# Mutating a nanobody against a Lactococcus NUMOD-like domain protein

The target is a DNA endonuclease I-HmuI-like NUMOD-like domain-containing protein from Lactococcus.

Target sequence, possibly a single domain: MTTWTDEMKAQVSKKWLNPFIVLDYKDDVVGVYRNSKQCERENEFGFSSMGIRNCLNGRAKTHKGFRFEKISIELYKESTGEE

Starting nanobody, numbered sequentially along the chain: EVQLVESGGGLVQAGGSLRLFCAASGFNVRGGLNAWLRQAPGKRREWVADIVLEDHTRYADSVKDRFTISRDNAKNTVSLQMNSLKPEDTAIYFCARIQYLPPVFRGKEEEYYDYWGQGTQVTVSS

Here is the predicted structure of the unmutated complex.
Amino acid sequence: MTTWTDEMKAQVSKKWLNPFIVLDYKDDVVGVYRNSKQCERENEFGFSSMGIRNCLNGRAKTHKGFRFEKISIELYKESTGEE
Amino acid sequence: EVQLVESGGGLVQAGGSLRLFCAASGFNVRGGLNAWLRQAPGKRREWVADIVLEDHTRYADSVKDRFTISRDNAKNTVSLQMNSLKPEDTAIYFCARIQYLPPVFRGKEEEYYDYWGQGTQVTVSS
């Protein structure tokens, strides 16, 4: 079975920029991601891409007790150092 | 060259107010994470408040509803409005910054901060 390298995963994720932040029950920001696929791979709470997208599209208010809020690509790049 | 310089500290009576300022140079205070921490005599430095990304703020329970962190992008400053001050708020207050956020972050432990100011003394008398 072929596994993706970290570089290959980064290239796919960077190509599809739709960034957002994750907020916990207290509305504290606890994560910042370039897209829902990155978040699904790297989060600590078992978020699914579908659950994340439902929140971002307004179909749901929370996923697993967390809120998800879109941010601009400019703010994302400034805050994470991605080019 | 990156610098953070705190100001606004001083002596104030309990129940009073002070506003601290953190002037940044060499980077924009927008985005990332900007924080205030404090170190009381004989204690470890503790996280007080931060402002994350655009306008998301977080506060330690001990200062919630008394302190307000804010950012002025035009002046490139971060400030901390401290109201209803108590003697236990006496400390050296430091501003600090995380320039680039990882996907999962907390921002409260000292080892996460990239840049630090030199601190400003706040003394609250009874």

All structures and binding changes described here are computational predictions, not experimental observations.

## Step 1

The starting nanobody, the first parent, receives Asn28→Leu + Leu53→Asn + Arg58→Ile + Phe105→His. Asn28 has no steady partner, but Leu53 rests on target Ile21 and Leu75, Arg58 touches target Asp28 and hydrogen-bonds to the Val29 backbone, and Phe105 covers target Val29 through Val32.

The variant ranks far worse and is dropped. It cannot be placed reliably on the target, perhaps because two hydrophobic contacts and a hydrogen-bonding residue are disturbed together.

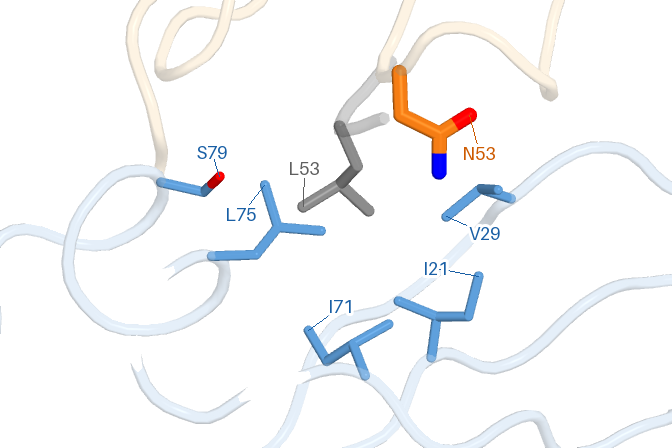
Leu53→Asn is overlaid on the parent's pose near target Ile21 and Leu75, with the old side chain gray, the new one orange and target residues blue. Each close-up shows one of several predicted models, with close polar atoms joined by dashes; the description keeps to bonds found in a majority of the models.

## Step 2

Next comes Leu53→Ile + Thr57→Lys + Tyr100→Gln. Leu53 contacts target Ile21 and Leu75, Thr57 has no steady contact, and Tyr100 lies against target Thr80 and Gly81.

The ranking is about the same, so the parent stays. Ile53 keeps leucine's partners and adds target Val32, Ile71 and Ser79, while binder Leu101 shifts its packing from Val32 to Ser79. Gln100 keeps tyrosine's partners, and Lys57 finds none. The packing seems to be redistributed without net benefit.

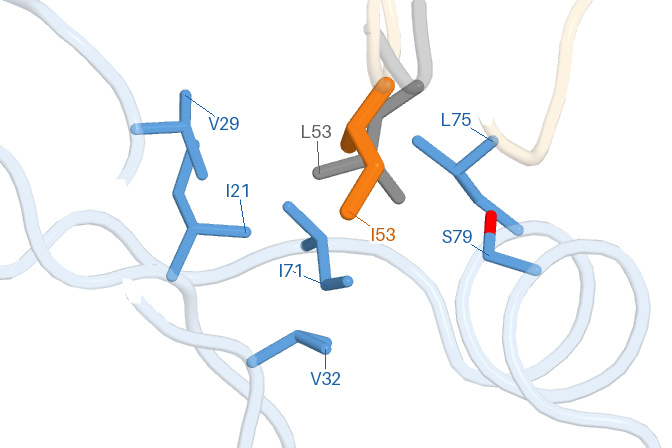
Leu53→Ile is shown with target Ile21, Val32, Ile71, Leu75 and Ser79.

## Step 3

Gln99→Glu alters a CDR3 residue that only grazes target Glu78 and Ser79.

The result is a predicted loss, and the parent is kept. Glu99 makes the same marginal contacts, so packing offers no explanation. Its new negative charge may be unfavorable beside target Glu78.

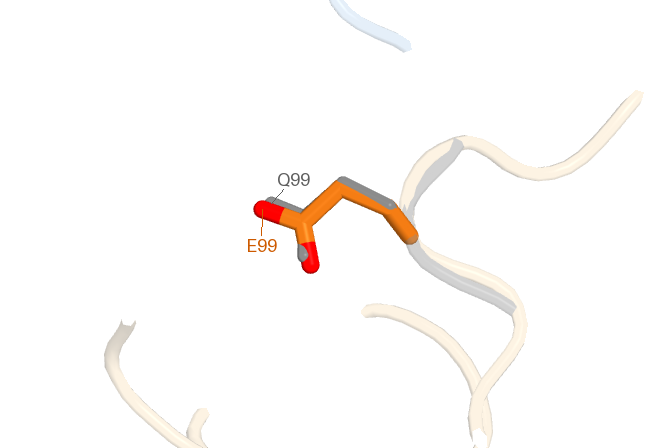
Gln99→Glu is shown with no target residue close enough to draw.

## Step 4

The mutations are Arg30→Gly + Gln99→Glu + Tyr100→Arg. Arg30, in CDR1, forms salt bridges with Glu74 and Glu78 on a target helix. Gln99 skims that helix, and Tyr100 meets target Thr80 and Gly81.

This combination ranks worse and is discarded. Gly30 loses the salt bridges, and Arg100 retains only target Thr80. Either could contribute, but Gln99→Glu is already unfavorable alone.

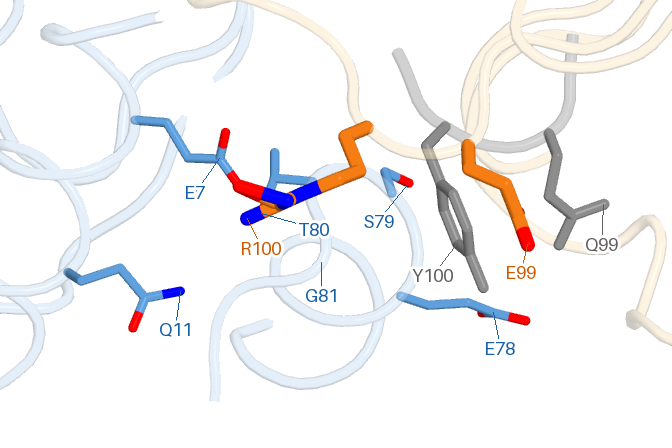
Tyr100→Arg and Gln99→Glu appear near target Glu78, Ser79, Thr80 and Gly81.

## Step 5

Gly31→Asn adds a side chain in CDR1, where glycine scarcely reaches target Leu75 and Ser79.

The variant ranks better and becomes the parent. Asn31 lies against target Glu78, while binder Glu54 gains packing against target Leu75 and binder Leu101 against target Ser79. A small, neutral, polar side chain probably fills space beside the acidic helix and helps the neighboring loops settle against it.

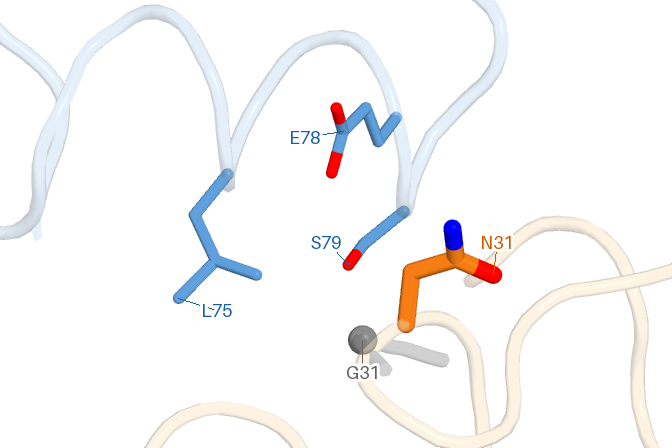
Gly31→Asn is shown beside target Leu75, Glu78 and Ser79.

## Step 6

This step combines Glu54→Arg + Val104→Ser + Arg106→Tyr. Glu54, in CDR2, touches target Leu75. In CDR3, Val104 leans on target Glu44, with which Arg106 forms a salt bridge.

A predicted gain carries all three into the parent. Arg54 keeps target Leu75 and adds a salt bridge to Glu78. Ser104 makes only glancing contacts, and Tyr106 trades target Glu44 for Val30. Elsewhere, binder Asp61 pairs with target Lys26, and CDR2 rearranges its contacts around target Val29. Better charge matching at the helix and aromatic packing on the strand are both plausible causes, though neither is isolated.

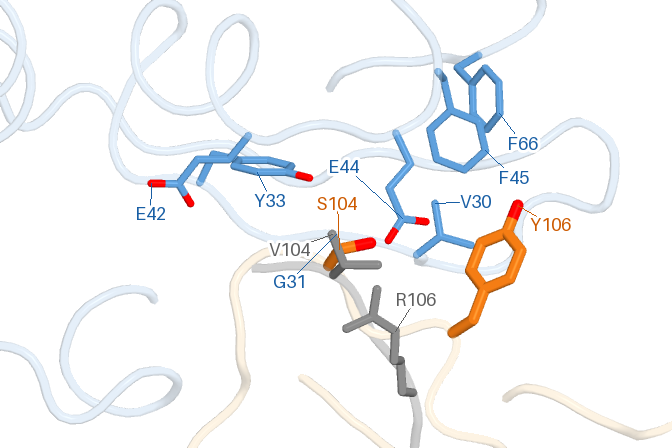
Val104→Ser and Arg106→Tyr are drawn with target Val30, Gly31, Tyr33 and Glu44.

## Step 7

The parent now receives Asn31→His + Tyr100→His + Phe105→Met. Asn31 contacts target Glu78, and Tyr100 contacts target Thr80 and Gly81. Phe105 spans target Val29 through Val32, with a backbone hydrogen bond to Val30.

The variant ranks worse and is set aside. Both histidines keep their predecessors' partners, but Met105 only brushes target Val30 and Glu44, and binder Asp61 loses its salt bridge. The likeliest explanation is that flexible methionine cannot replace a flat ring lying over target Gly31, although the histidines may also contribute.

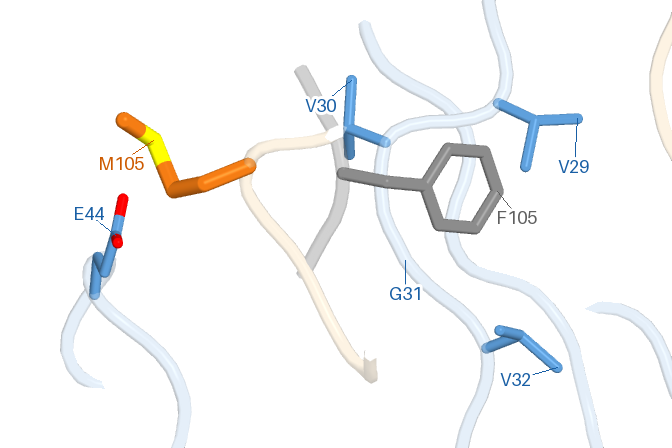
Phe105→Met is shown with target Val29 through Val32 and Glu44.

## Step 8

Here the mutations are Arg30→Asp + His56→Arg + Gln99→Glu + Lys108→Arg. Arg30 forms a salt bridge with target Glu78, His56 touches target Val29, Gln99 grazes target Ser79, and Lys108 sits near the like-charged target Lys26.

Together they rank better, and all four enter the parent. Arg56 lies along target Ile21 and Val29 and forms a salt bridge with Glu69. Arg108 has no steady contact, which may relieve repulsion. Asp30 gives up its salt bridge, and Glu99 stays peripheral. The predicted gain probably comes despite these two acids: a successful combination can carry unhelpful mutations along.

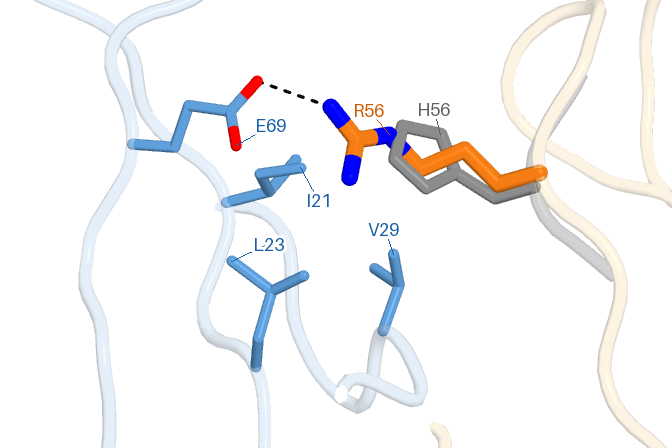
His56→Arg appears with target Ile21, Leu23, Val29 and Glu69.

## Step 9

Pro103→Gly changes a CDR3 residue that rests against target Tyr33 and shares a backbone hydrogen bond with target Val32.

The mutation brings a predicted loss, so proline stays. Gly103 preserves the hydrogen bond but loses the Tyr33 contact. The proline ring probably both supplies packing and restrains the loop in a shape that suits the target strand.

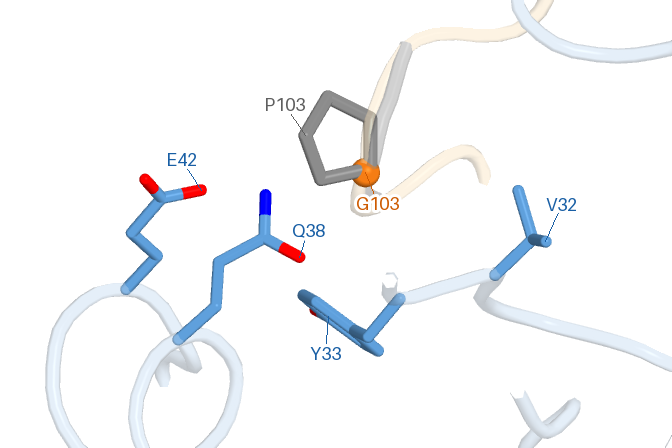
Pro103→Gly is shown near target Val32, Tyr33, Gln38 and Glu42.

## Step 10

Thr57→Val replaces a hydroxyl with a methyl group in a CDR2 residue that hardly reaches target Asp28.

The ranking is essentially unchanged, and threonine is retained. Val57 is just as peripheral, so its extra hydrophobic surface probably has nothing to bury against.

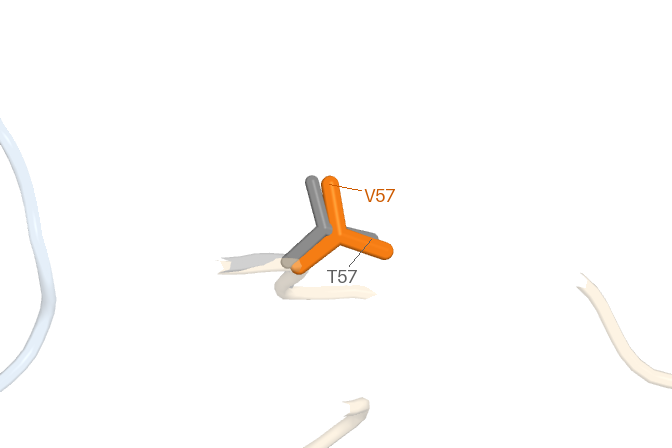
Thr57→Val is shown with no target residue within drawing range.

## Step 11

Ile98→Arg introduces a charge at a CDR3 position without steady target contact.

The variant ranks about level with the parent, which is kept. Arg98 also finds no partner, suggesting that added positive charge does little unless it reaches an acidic residue.

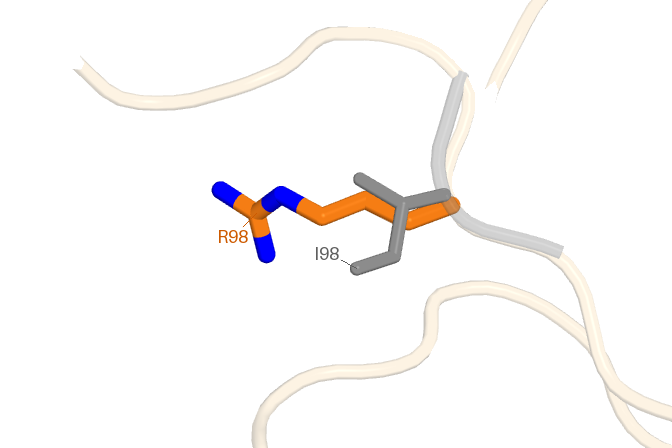
Ile98→Arg appears without target residues, none being near enough to draw.

## Step 12

The next combination is Arg56→Tyr + Ser104→Gly + Tyr106→Arg. Arg56 contacts target Ile21, Val29 and Glu69, while Ser104 touches the target only lightly. In this parent, Tyr106 lies against target Asp24 and Val30, with a backbone hydrogen bond to Val30.

The predicted loss is large, and the variant is rejected. Tyr56 adds target Leu23 but replaces the Glu69 salt bridge with a hydrogen bond. Gly104 hydrogen-bonds to target Tyr33, and Arg106 leaves the strands for target Glu44. Binder Pro103 also loses its backbone bond to target Val32. The new contacts apparently cannot offset the lost charge pair and backbone pairing.

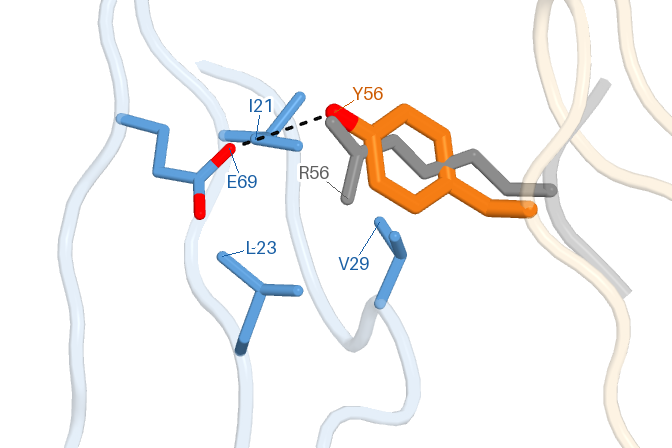
Arg56→Tyr is drawn with target Ile21, Leu23, Val29 and Glu69.

## Step 13

Asn31→Gly + Arg54→Glu + Arg56→His + Tyr106→Arg restores four starting residues. In the parent, Asn31 and Arg54 engage the target helix at Glu78, Arg56 pairs with target Glu69, and Tyr106 contacts target Asp24 and Val30.

The variant ranks far worse, leaving the parent in place. Gly31 and Glu54 scarcely touch the helix, and the salt bridges to target Glu78 and Glu69 disappear. Arg106 contacts target Val30 and Phe45 and pairs with Glu44, but lacks the backbone bond. Regaining Glu44 seems poor compensation for these losses.

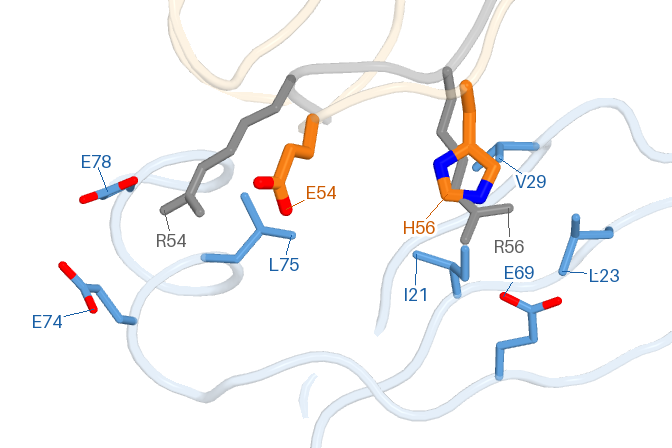
Arg56→His and Arg54→Glu are shown with target Ile21, Val29, Glu69, Leu75 and Glu78.

## Step 14

Arg56→His is now made alone, at the residue that lies on target Ile21 and Val29 and pairs with Glu69.

It ranks worse, so arginine remains. His56 keeps both hydrophobic partners but not the salt bridge, and binder Leu53 loses target Val29. Arginine's reach and charge therefore probably contribute to the predicted gain in step 8. The larger loss in step 13 suggests that its other reversions, taken together, also matter.

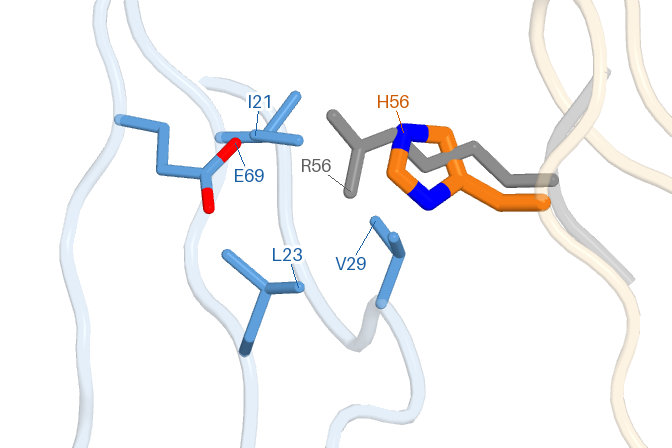
Arg56→His appears beside target Ile21, Leu23, Val29 and Glu69.

## Step 15

The mutations are Arg54→Asn + Tyr100→Asn + Pro103→Ser. Arg54 engages target Leu75 and Glu78, Tyr100 covers target Thr80 and Gly81, and Pro103 meets target Val32 and Tyr33.

The outcome is a predicted loss, and none is kept. Asn54 loses the salt bridge, binder Asn31 slips off target Glu78, and Asn100 holds only target Thr80. Ser103 keeps proline's contacts and adds hydrogen bonds to target Gln38 and Glu42. These apparently fail to repay the reduced helix contact and, perhaps, the loss of proline's rigidity.

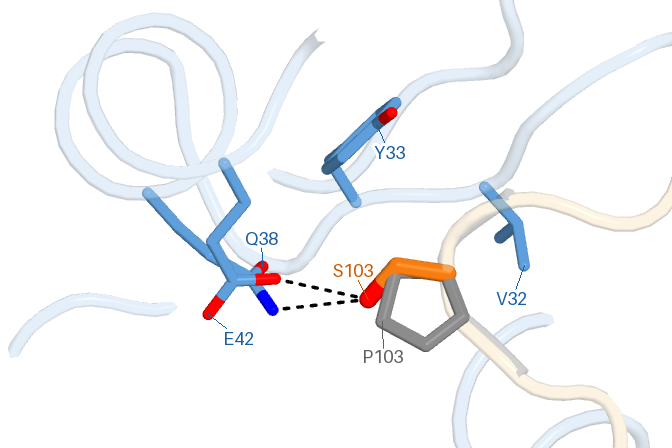
Pro103→Ser is shown with target Val32, Tyr33, Gln38 and Glu42.

## Step 16

Asp55→Asn removes a negative charge from a CDR2 residue with no lasting target contact.

No appreciable change is predicted, and the parent stands. Asn55 is likewise unengaged, so this charge probably lies too far from the target to matter.

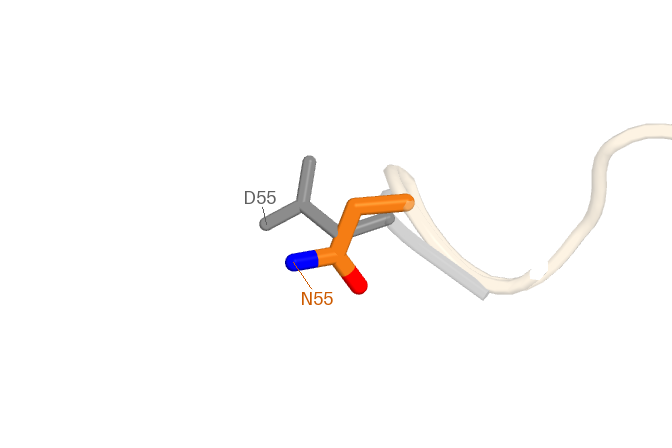
Asp55→Asn is shown with no target residue near enough to include.

## The final design

The best design is the parent formed in step 8, which ranks far better than the start and has a confidently predicted interface. It carries Arg30→Asp + Gly31→Asn + Glu54→Arg + His56→Arg + Gln99→Glu + Val104→Ser + Arg106→Tyr + Lys108→Arg.

Final sequence: EVQLVESGGGLVQAGGSLRLFCAASGFNVDNGLNAWLRQAPGKRREWVADIVLRDRTRYADSVKDRFTISRDNAKNTVSLQMNSLKPEDTAIYFCARIEYLPPSFYGREEEYYDYWGQGTQVTVSS

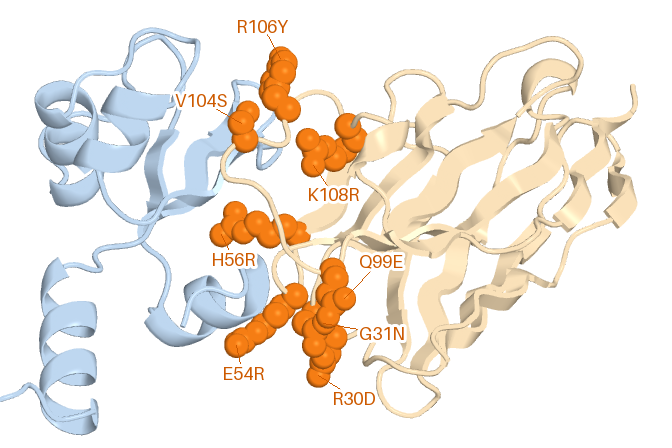
The final complex shows the target in pale blue and the binder in pale orange, with side chains that differ from the start as orange spheres.

## What this target wants from a binder

In CDR2, the predictions favor hydrophobic packing flanked by well-placed positive charges. Binder Leu53 covers target Ile21, Val29 and Leu75, and isoleucine appears tolerated there. Arg56 reaches target Glu69, and Arg54 reaches target Glu78, which the small, polar Asn31 of CDR1 also touches. Single mutations support Arg56 and Asn31, whereas the evidence for Arg54 comes from combinations. Binder Arg58 and Asp61 engage the target loop from Lys26 to Val29.

In CDR3, the predictions favor rings and backbone pairing along the target strand: proline at 103 against target Val32 and Tyr33 and, judging from combinations, aromatic residues at 105 and 106 around target Val30. Binder Tyr100 and Leu101 hold the end of the target helix.

The predictions argue against replacing Arg56 or Pro103, putting polar residues at 53 and 105 together, or trading strand contacts for target Glu44. Glutamate at binder position 99 is unfavorable when tested alone, even though the final design carries it. The mutations tried at the peripheral binder positions 55, 57 and 98 offer no predicted gain.